The binder covered a mostly helical face of its target, along with the arginine-rich loops beside it. That target was a glutathione S-transferase N-terminal domain-containing protein from Thermoleophilia, and the design was an 87-residue minibinder.

Target sequence: MSHPRLFHRWKCPWCAAARQAAGNVEAPVAFVEVPRNRVDRDELEAVSGQRRVPVLVDGDTVVVGSQRIVRHFYATYGDDSFTRSIAELDLEIAALETIERPILDG

Starting binder: VKDLDFLKNNGKLPFSKERYKMISFRMGTFTFKGKEYNVAGAFGTDDKGETQIIGYAVIDPSDLEYDPLEDIEFSEKDYIEIYEILQ

Modelled complex:
């Protein structure tokens, strides 16, 4: 019943990717703008265990990072026209997971 | 140029409902008053191959809590240079 919540900042290209994906699938997202300084992002840490954006909270699911969030929007809310984009995102995400740290987030 | 207004406002302008299903990132280096910054841009690409910048940042790699876009008064020439670096 509650809308997905996207923790974001406007001056963040990784957040812009997440916002664009939400628009592409017309998901009814509530935007939660986080403070500039990571040390001030207590709510974000409480819900996700870390302080970087973007983060999507969709029901019981917490998704961290732009590529995973884009994939989530396409897989959960998209039609079959997103199938190729999901396949490409799966490859990108698998490459990220062989590296021990998140790379492309604010 | 219309993209200049976007850069000055970093994605807070009224947005199009056009679908840019392919999302990619471009990176570059921007030198300003002798200091080297990273620039990162997010781009959406539609089914026809048309690409649009949808967000960007200027990053001080020595101080990730510093936000050059909020703390430095960039000129229009500087914004144009940043856009060109991301092309």
């Amino acid at each position: 019943m509650s809308h997905p919540r996207l923790f974001h900042r406007w001056k963040c290209p990784w957040c812009a990717a997440a916002r664009q994906a939400a628009g592409n699938v017309e998901a009814p997202v509530a935007f939660v703008e986080v403070p500039r300084n990571r040390v001030d992002r207590d709510e974000l840490e409480a819900v996700s265990g870390q302080r970087r954006v973007p983060v999507l909270v969709d029901g019981d699911t917490v998704v961290v990072g732009s590529q995973r969030i884009v994939r989530h929007f396409y897989a959960t809310y998209g039609d079959d026209s997103f199938t190729r984009s999901i396949a490409e995102l799966d490859l990108e995400i698998a490459a990220l997971e062989t590296i021990e740290r998140p790379i492309l987030d604010g | 140029v219309k993209d200049l207004d976007f850069l000055k406002n970093n994605g807070k302008l009224p947005f199009s409902k056009e679908r840019y299903k392919m999302i990619s990132f471009r990176m570059g280096t921007f030198t300003f008053k002798g200091k080297e910054y990273n620039v990162a841009g997010a781009f959406g690409t539609d089914d026809k191959g048309e690409t649009q910048i949808i967000g960007y940042a200027v990053i001080d790699p020595s101080d990730l809590e510093y936000d050059p876009l909020e703390d430095i008064e960039f000129s229009e020439k500087d914004y144009i240079e940043i856009y060109e670096i991301l092309q």

Three binder strands lay across the target's helices, chiefly around Pro13, Trp14, Ala17 and Gln20. An acidic binder loop faced target Arg9, Lys11, Arg36 and Arg38. All structures and binding outcomes described here were computed, not measured.

## Round 1: Phe15Met and Tyr66Leu

Both changes lay in binder loops, where Phe15 had no lasting contact and Tyr66 grazed target Arg36. The variant was predicted to bind more tightly than the start and became the running best. Met15 settled against target Arg19 and Phe31, while Leu66 stayed marginal. The new packing at position 15 seemed the likelier cause, though neither change was tested alone.

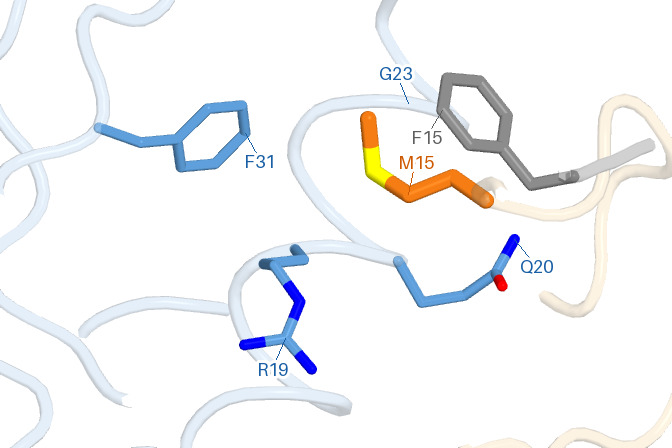
Phe15Met beside target Arg19 and Phe31, with the old side chain gray, the new one orange and target residues blue. Throughout, dashed lines are the polar contacts of just the one model drawn; the text counts only contacts that most of the models share.

## Round 2: Tyr20Phe and Lys21Glu

Binder Tyr20 touched target Gln20 and Asn24, and Lys21, on the first strand, touched target Tyr74, Ser81 and Phe82. Predicted affinity was about the same, so the running best stayed. Phe20 kept the tyrosine's contacts, suggesting that the hydroxyl was dispensable. Glu21 traded a hydrogen bond to target Ser81 for one to Ser85.

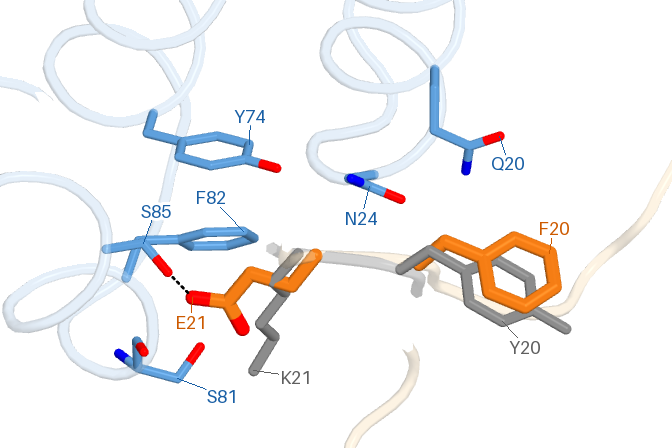
Tyr20Phe and Lys21Glu with target Gln20, Asn24, Tyr74, Phe82 and Ser85.

## Round 3: Ala42Leu and Ile54Ala

Ala42, on the binder's second strand, rested on target Pro13; Ile54, on the third, rested on target Ala16 and Gln20. Placed in the running best, the pair shifted predicted binding sharply for the worse and was dropped. No reliable pose emerged to explain why. Leucine may have crowded the proline, or alanine may have left a gap.

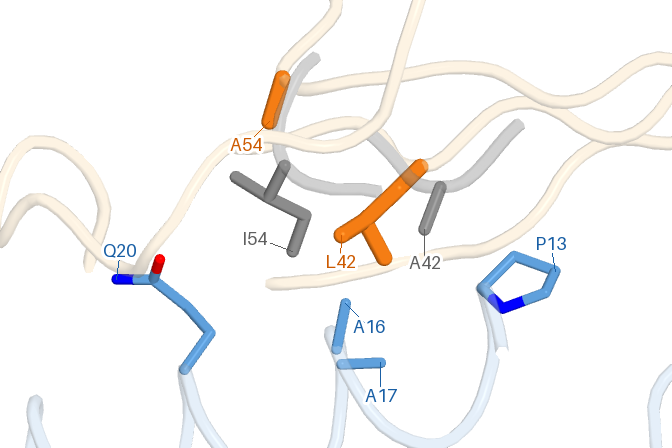
Ala42Leu and Ile54Ala with target Pro13, Ala16, Ala17 and Gln20.

## Round 4: Met15Glu, Ala42Leu and Asp67Glu

Binder Met15 lay against target Arg19 and Phe31, and Ala42 against target Pro13, while Asp67 formed salt bridges with target Arg9 and Arg41. As a result of these changes, much predicted affinity was lost, and none was kept. Glu15 found no stable partner, Leu42 spread onto target Ala16 and Ala17, and Glu67 paired with target Arg38 and Arg41. Binder Phe25 and Ile54 lost their contacts with those alanines, as if leucine had propped the strands away.

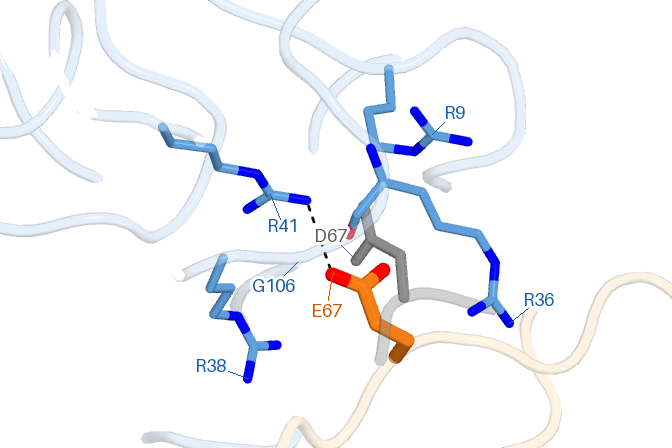
Asp67Glu among target Arg9, Arg36, Arg38 and Arg41.

## Round 5: Phe25Glu and Leu66Tyr

Phe25, on the binder's first strand, covered target Trp14 and Ala17, while Leu66 brushed target Asn37 and Arg38. With both changes in place, the binder was expected to bind less well, and the running best stood. Glu25 kept the tryptophan contact and hydrogen-bonded to target Ser66, but lost the alanine. A carboxylate was probably a poor substitute for a ring on this nonpolar patch.

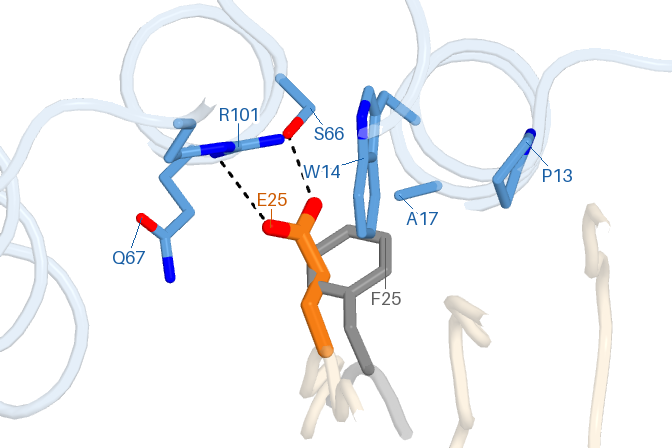
Phe25Glu near target Trp14, Ala17 and Ser66.

## Round 6: Tyr56Glu, Glu65Arg and Glu70Tyr

Binder Tyr56 leaned on target Lys11, Glu65 shared a backbone hydrogen bond with target Arg38, and Glu70 formed a salt bridge with target Arg9. The set was predicted to be roughly neutral for binding and was not adopted. Glu56 gained a salt bridge to target Lys11. That may have offset the bridge lost at position 70 and the placement of Arg65 near the like charge of target Arg36.

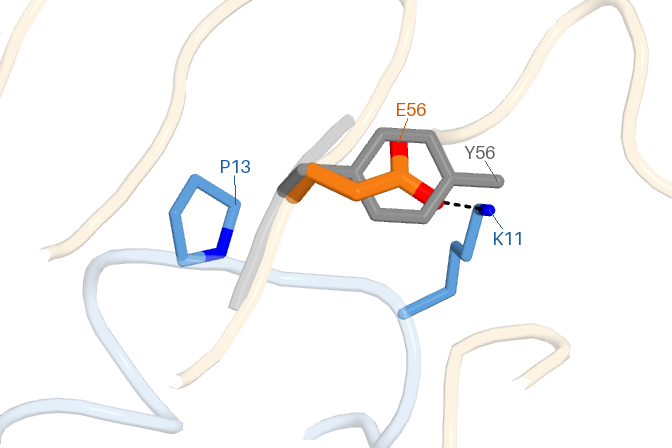
Tyr56Glu beside target Lys11 and Pro13.

## Round 7: Lys21Arg and Ala42Arg

Binder Lys21 contacted target Tyr74, Ser81 and Phe82, and Ala42 sat on target Pro13. Modelled binding came out far looser than for the running best, and the pair was discarded. The variant could not be placed with confidence. Suspicion fell on the long, charged Arg42, since both earlier variants with a larger residue there had also fared badly.

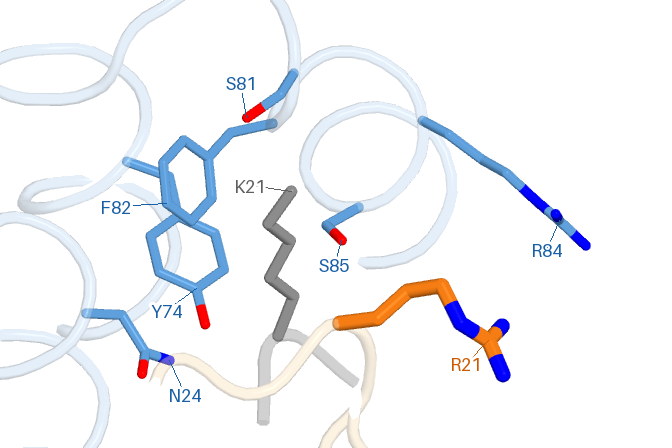
Lys21Arg, laid onto the earlier design's pose, near target Tyr74, Ser81 and Phe82.

## Round 8: Met15Tyr and Asp67Glu

Binder Met15 touched target Arg19 and Phe31, and Asp67 paired with target Arg9 and Arg41. Predicted affinity improved, and both changes entered the running best. Tyr15 kept the methionine's partners and added target Gln20 and Gly23, while the longer Glu67 bridged target Arg38 and Arg41. The ring's broader coverage of the helix plausibly helped, but its share could not be separated from the glutamate's.

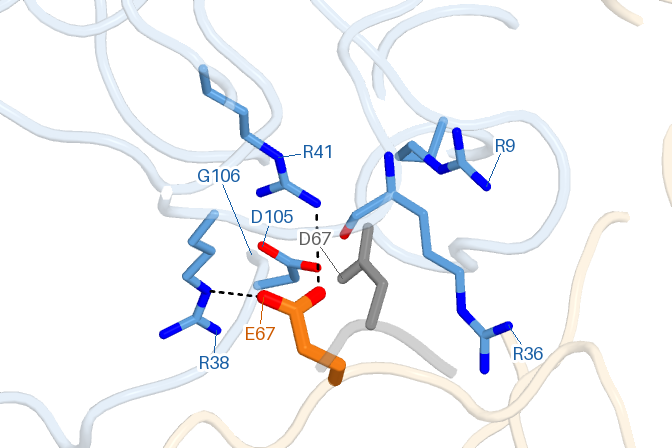
Asp67Glu with target Arg9, Arg38, Arg41 and Asp105.

## Round 9: Arg19Tyr and Phe25Ile

The binder's Arg19 hydrogen-bonded to the backbone of target Asn24 and lay against target Phe82; Phe25 covered target Trp14 and Ala17. The changes shifted computed binding unfavorably and were left out. Tyr19 merely rested on the asparagine, and Ile25 reached only the tryptophan. Either loss could have mattered, so hydrophobicity alone may not have sufficed at position 25.

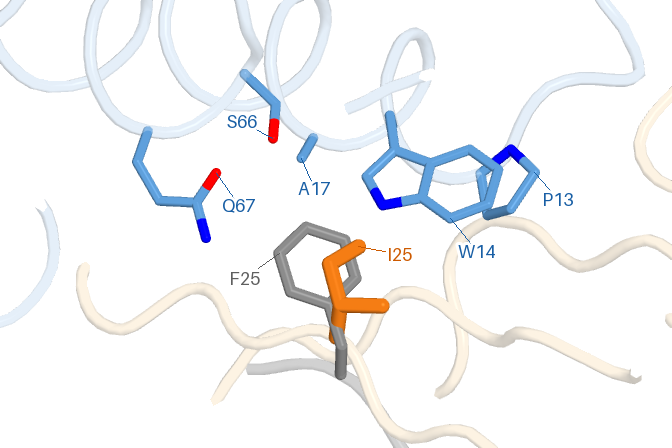
Phe25Ile beside target Trp14 and Ala17.

## Round 10: Phe25His and Glu67Asp

Binder Phe25 spanned target Trp14 and Ala17, and Glu67 bridged target Arg38 and Arg41. The pair cost predicted affinity and was not kept. His25, like glutamate and isoleucine before it, missed the alanine. Asp67 added a salt bridge to target Arg9, a reminder that extra ion pairs need not mean a better design.

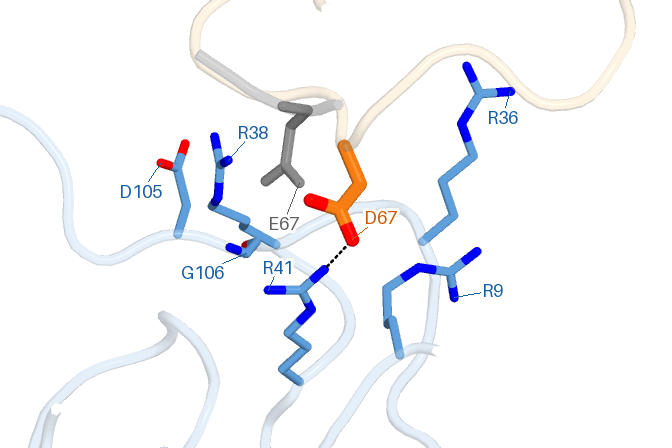
Glu67Asp among target Arg9, Arg36, Arg38 and Arg41.

## Round 11: Ile23Tyr, Gly55Val and Leu69Glu

On the binder's strands, Ile23 nestled among target Ala17, Gln20 and Val70, and Gly55 skimmed target Pro13 and Ala16. In the acidic loop, Leu69 grazed target Arg36. With these changes, the binder was expected to bind far worse, and the running best stayed. There was no trustworthy pose to inspect, though added bulk on either strand could have obstructed the helix.

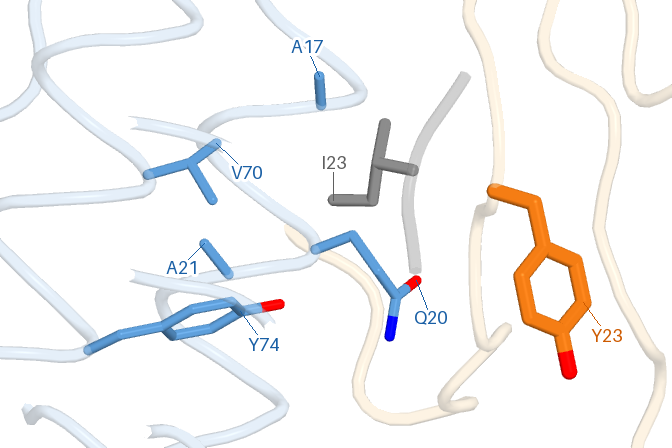
Ile23Tyr, laid onto the earlier design's pose, with target Ala17, Gln20 and Val70.

## Round 12: Pro14Glu, Gly55Phe and Ile59Met

Binder Pro14 lay against target Trp10 and Phe31, with a backbone hydrogen bond to target Arg19. Gly55 lightly touched target Pro13 and Ala16, as Ile59 did target Trp14. The set was predicted to be strongly detrimental and was rejected. Glu14 lost the proline's contacts, Met59 met the target's Trp14 more fully, and Phe55 pressed on target Lys11, Cys12, Pro13 and Ala16. The binder shifted, perhaps to accommodate a ring where there had been no side chain.

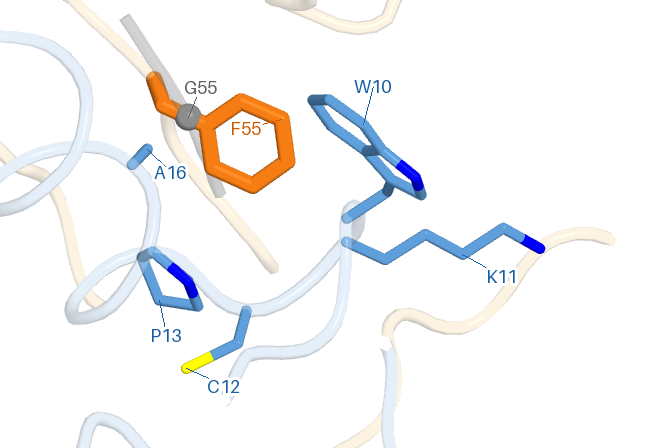
Gly55Phe against target Lys11, Cys12, Pro13 and Ala16.

## Round 13: Lys21Ile, Leu66Tyr and Leu69Asn

Binder Lys21 hydrogen-bonded to target Tyr74 and Ser81 and leaned on target Phe82. Leu66 now touched target Ile103 and Leu104, and Leu69 brushed target Arg36. Predicted binding was tighter than for the running best, and all three were carried forward. Ile21 packed against target Tyr74 and Phe82, Tyr66 kept target Ile103, and Asn69 had no lasting partner. A nonpolar residue plausibly suited those aromatic rings, though a new salt bridge from binder Glu65 to target Arg52 may also have contributed.

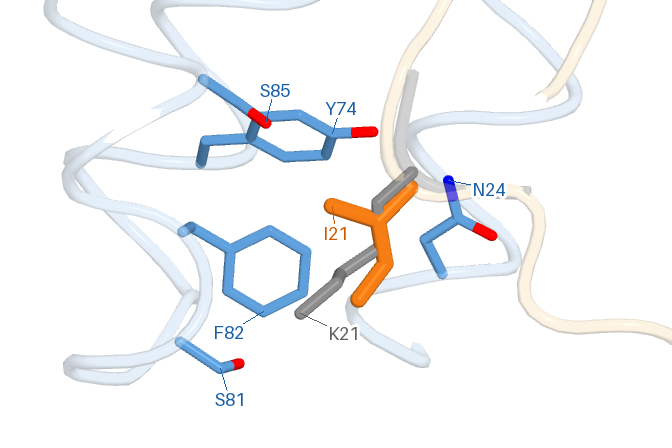
Lys21Ile beside target Tyr74, Ser81 and Phe82.

## Round 14: Pro14Tyr and Ala57Trp

Binder Pro14 contacted target Trp10, Arg19 and Phe31, and Ala57, on the third strand, sat on target Pro13. Computed affinity worsened greatly, so neither change stayed. Tyr14 only grazed target Gln20, while Trp57 spread over target Cys12, Pro13, Trp14 and Gly106. As in round 12, binder Tyr15 lost target Phe31. Removing the proline may have loosened that loop, or the added bulk may have displaced it.

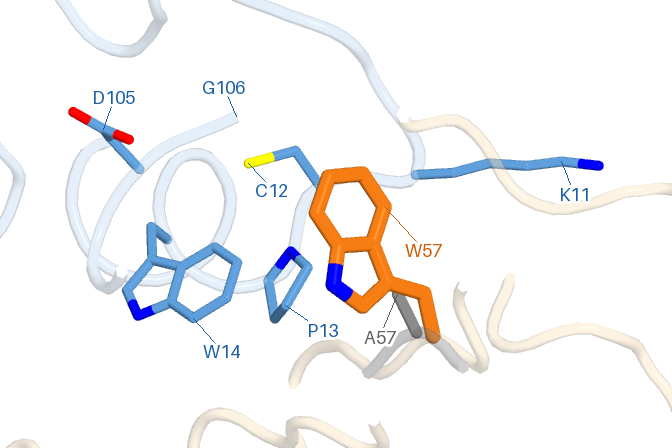
Ala57Trp with target Cys12, Pro13, Trp14 and Gly106.

## Round 15: Tyr20Asp, Leu64Glu and Glu70Leu

Binder Tyr20 lay on target Gln20, Leu64 had no regular partner, and Glu70 engaged target Arg9 and Lys11. In the running best, these changes shifted predicted binding very unfavorably and were dropped. Asp20 kept only a backbone hydrogen bond to target Asn24, and Glu64 and Leu70 hardly reached the target. Losing both the ring's packing and the salt bridge was the likely cost.

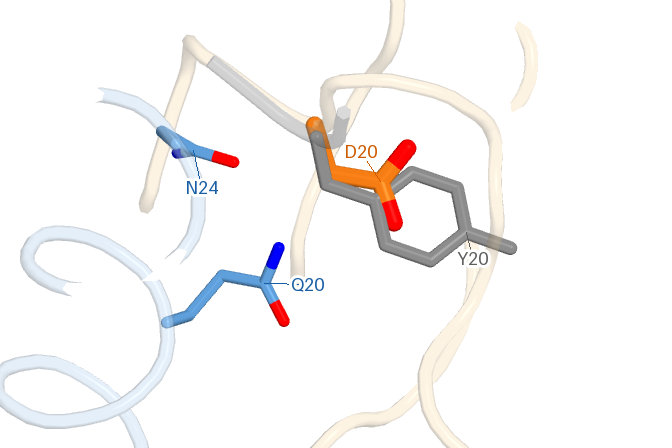
Tyr20Asp beside target Gln20 and Asn24.

## Round 16: Glu70Tyr and Asp71Trp

Binder Glu70 and Asp71 formed salt bridges with target Arg9 and Arg36, respectively. Predicted affinity was lost with their replacement, and the acids stayed. Both rings packed against the target's basic side chains, but apparently could not make up for the charge pairing. Tyr70 had been tolerated in round 6, when Asp71 remained and Glu56 supplied another bridge.

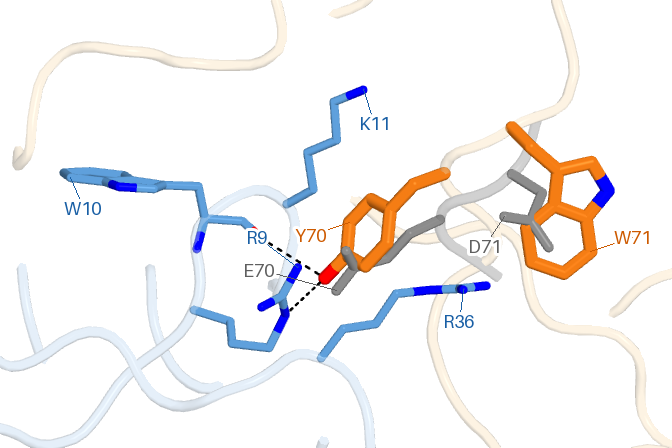
Glu70Tyr and Asp71Trp with target Arg9, Lys11 and Arg36.

## Round 17: Glu65Gly and Glu67Asp

Binder Glu65 bridged target Arg38 and Arg52, and Glu67 also paired with target Arg38. With both replaced, the binder was expected to bind more weakly, and the running best held. Gly65 made only glancing contact, while Asp67 bridged target Arg38 and Arg41. The missing charge at position 65, and perhaps a floppier loop, offered a reasonable explanation, though aspartate may have shared the blame.

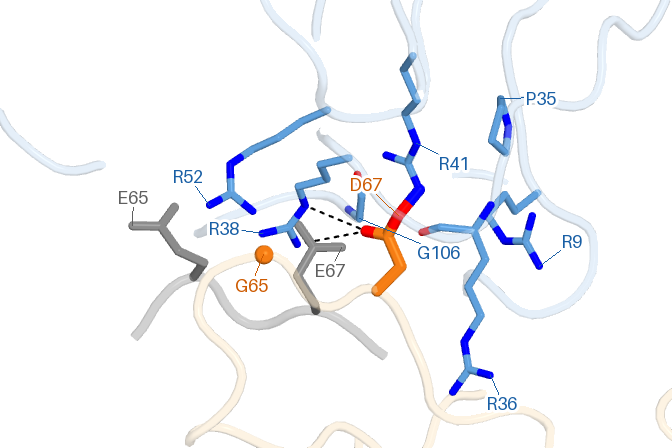
Glu65Gly and Glu67Asp among target Arg36, Arg38, Arg41 and Arg52.

## Round 18: Gly11Ala and Ile54Val

Gly11, in a binder loop, brushed target Trp10, and Ile54 rested on target Gln20. The pair was predicted to benefit binding and joined the running best. Ala11 made no persistent contact and Val54 kept the same partner, so the local contacts did not explain the gain. It may have been indirect, as binder Lys12 now met target Trp10 and binder Arg19 reached target Asp79 and Ser81.

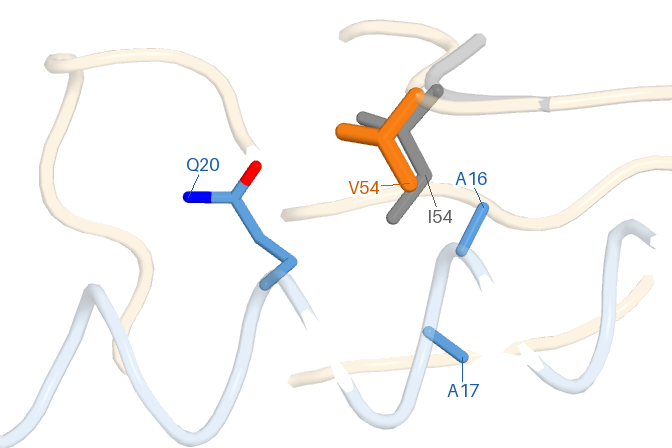
Ile54Val near target Ala16, Ala17 and Gln20.

## Round 19: Tyr20Gln and Glu70Phe

Binder Tyr20 lay on target Gln20, with backbone hydrogen bonds to target Asn24 and Tyr74; Glu70 engaged target Arg9 and Lys11. Modelled binding was far looser than for the running best, and the pair was discarded. The new glutamine still packed but lost the bond to target Tyr74, and Phe70 kept only packing against target Lys11. As in round 15, removing the ring and the acid together appeared costly.

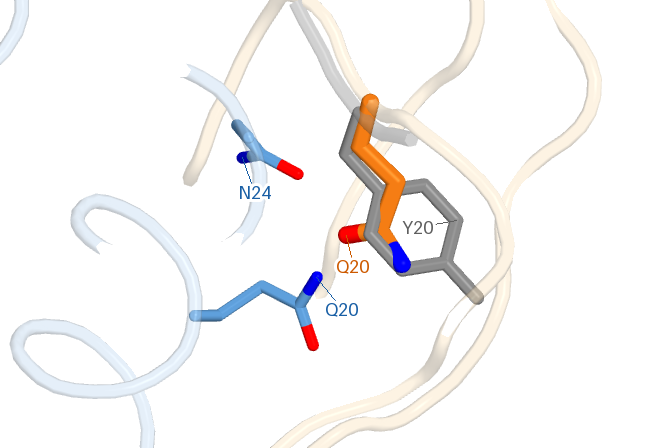
Tyr20Gln beside target Gln20 and Asn24.

## The resulting design

The best design overall came from round 18 and was predicted to bind far better than the start, with a confidently modelled interface. It carried Gly11Ala, Phe15Tyr, Lys21Ile, Ile54Val, Asp67Glu and Leu69Asn, while position 66 had returned to tyrosine.

Final binder: VKDLDFLKNNAKLPYSKERYIMISFRMGTFTFKGKEYNVAGAFGTDDKGETQIVGYAVIDPSDLEYEPNEDIEFSEKDYIEIYEILQ

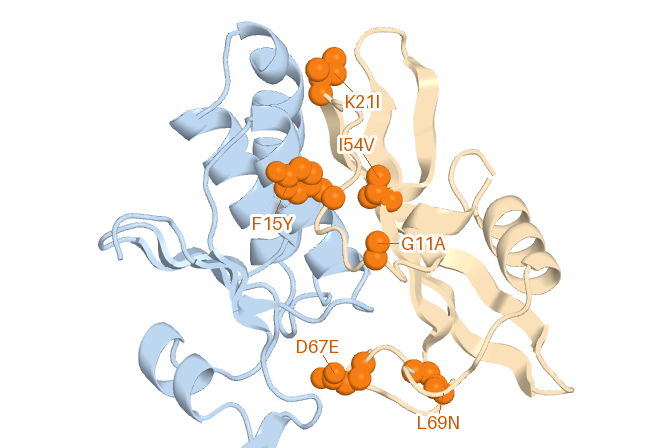
The whole final complex, with the target pale blue, the binder pale orange and side chains that differ from the start as orange spheres.

## What the target wanted

Because changes always came in groups, each positional preference was an inference. Along the target's helices, the predictions favored binder Pro14 and Tyr15 against target Arg19 and Phe31, an aromatic residue at position 20 over target Gln20, and isoleucine at 21 beside target Phe82. They also favored keeping binder Ile23 and Phe25 on the nonpolar patch around target Trp14 and Ala17, with valine serving at 54. Opposite the basic loops, they favored glutamates at binder positions 65, 67 and 70 and aspartate at 71.

They generally disfavored stripping those acids or replacing Phe25. The clearest thing to avoid was bulk over target Pro13: every variant that enlarged binder Ala42, Gly55 or Ala57 was predicted to bind far worse.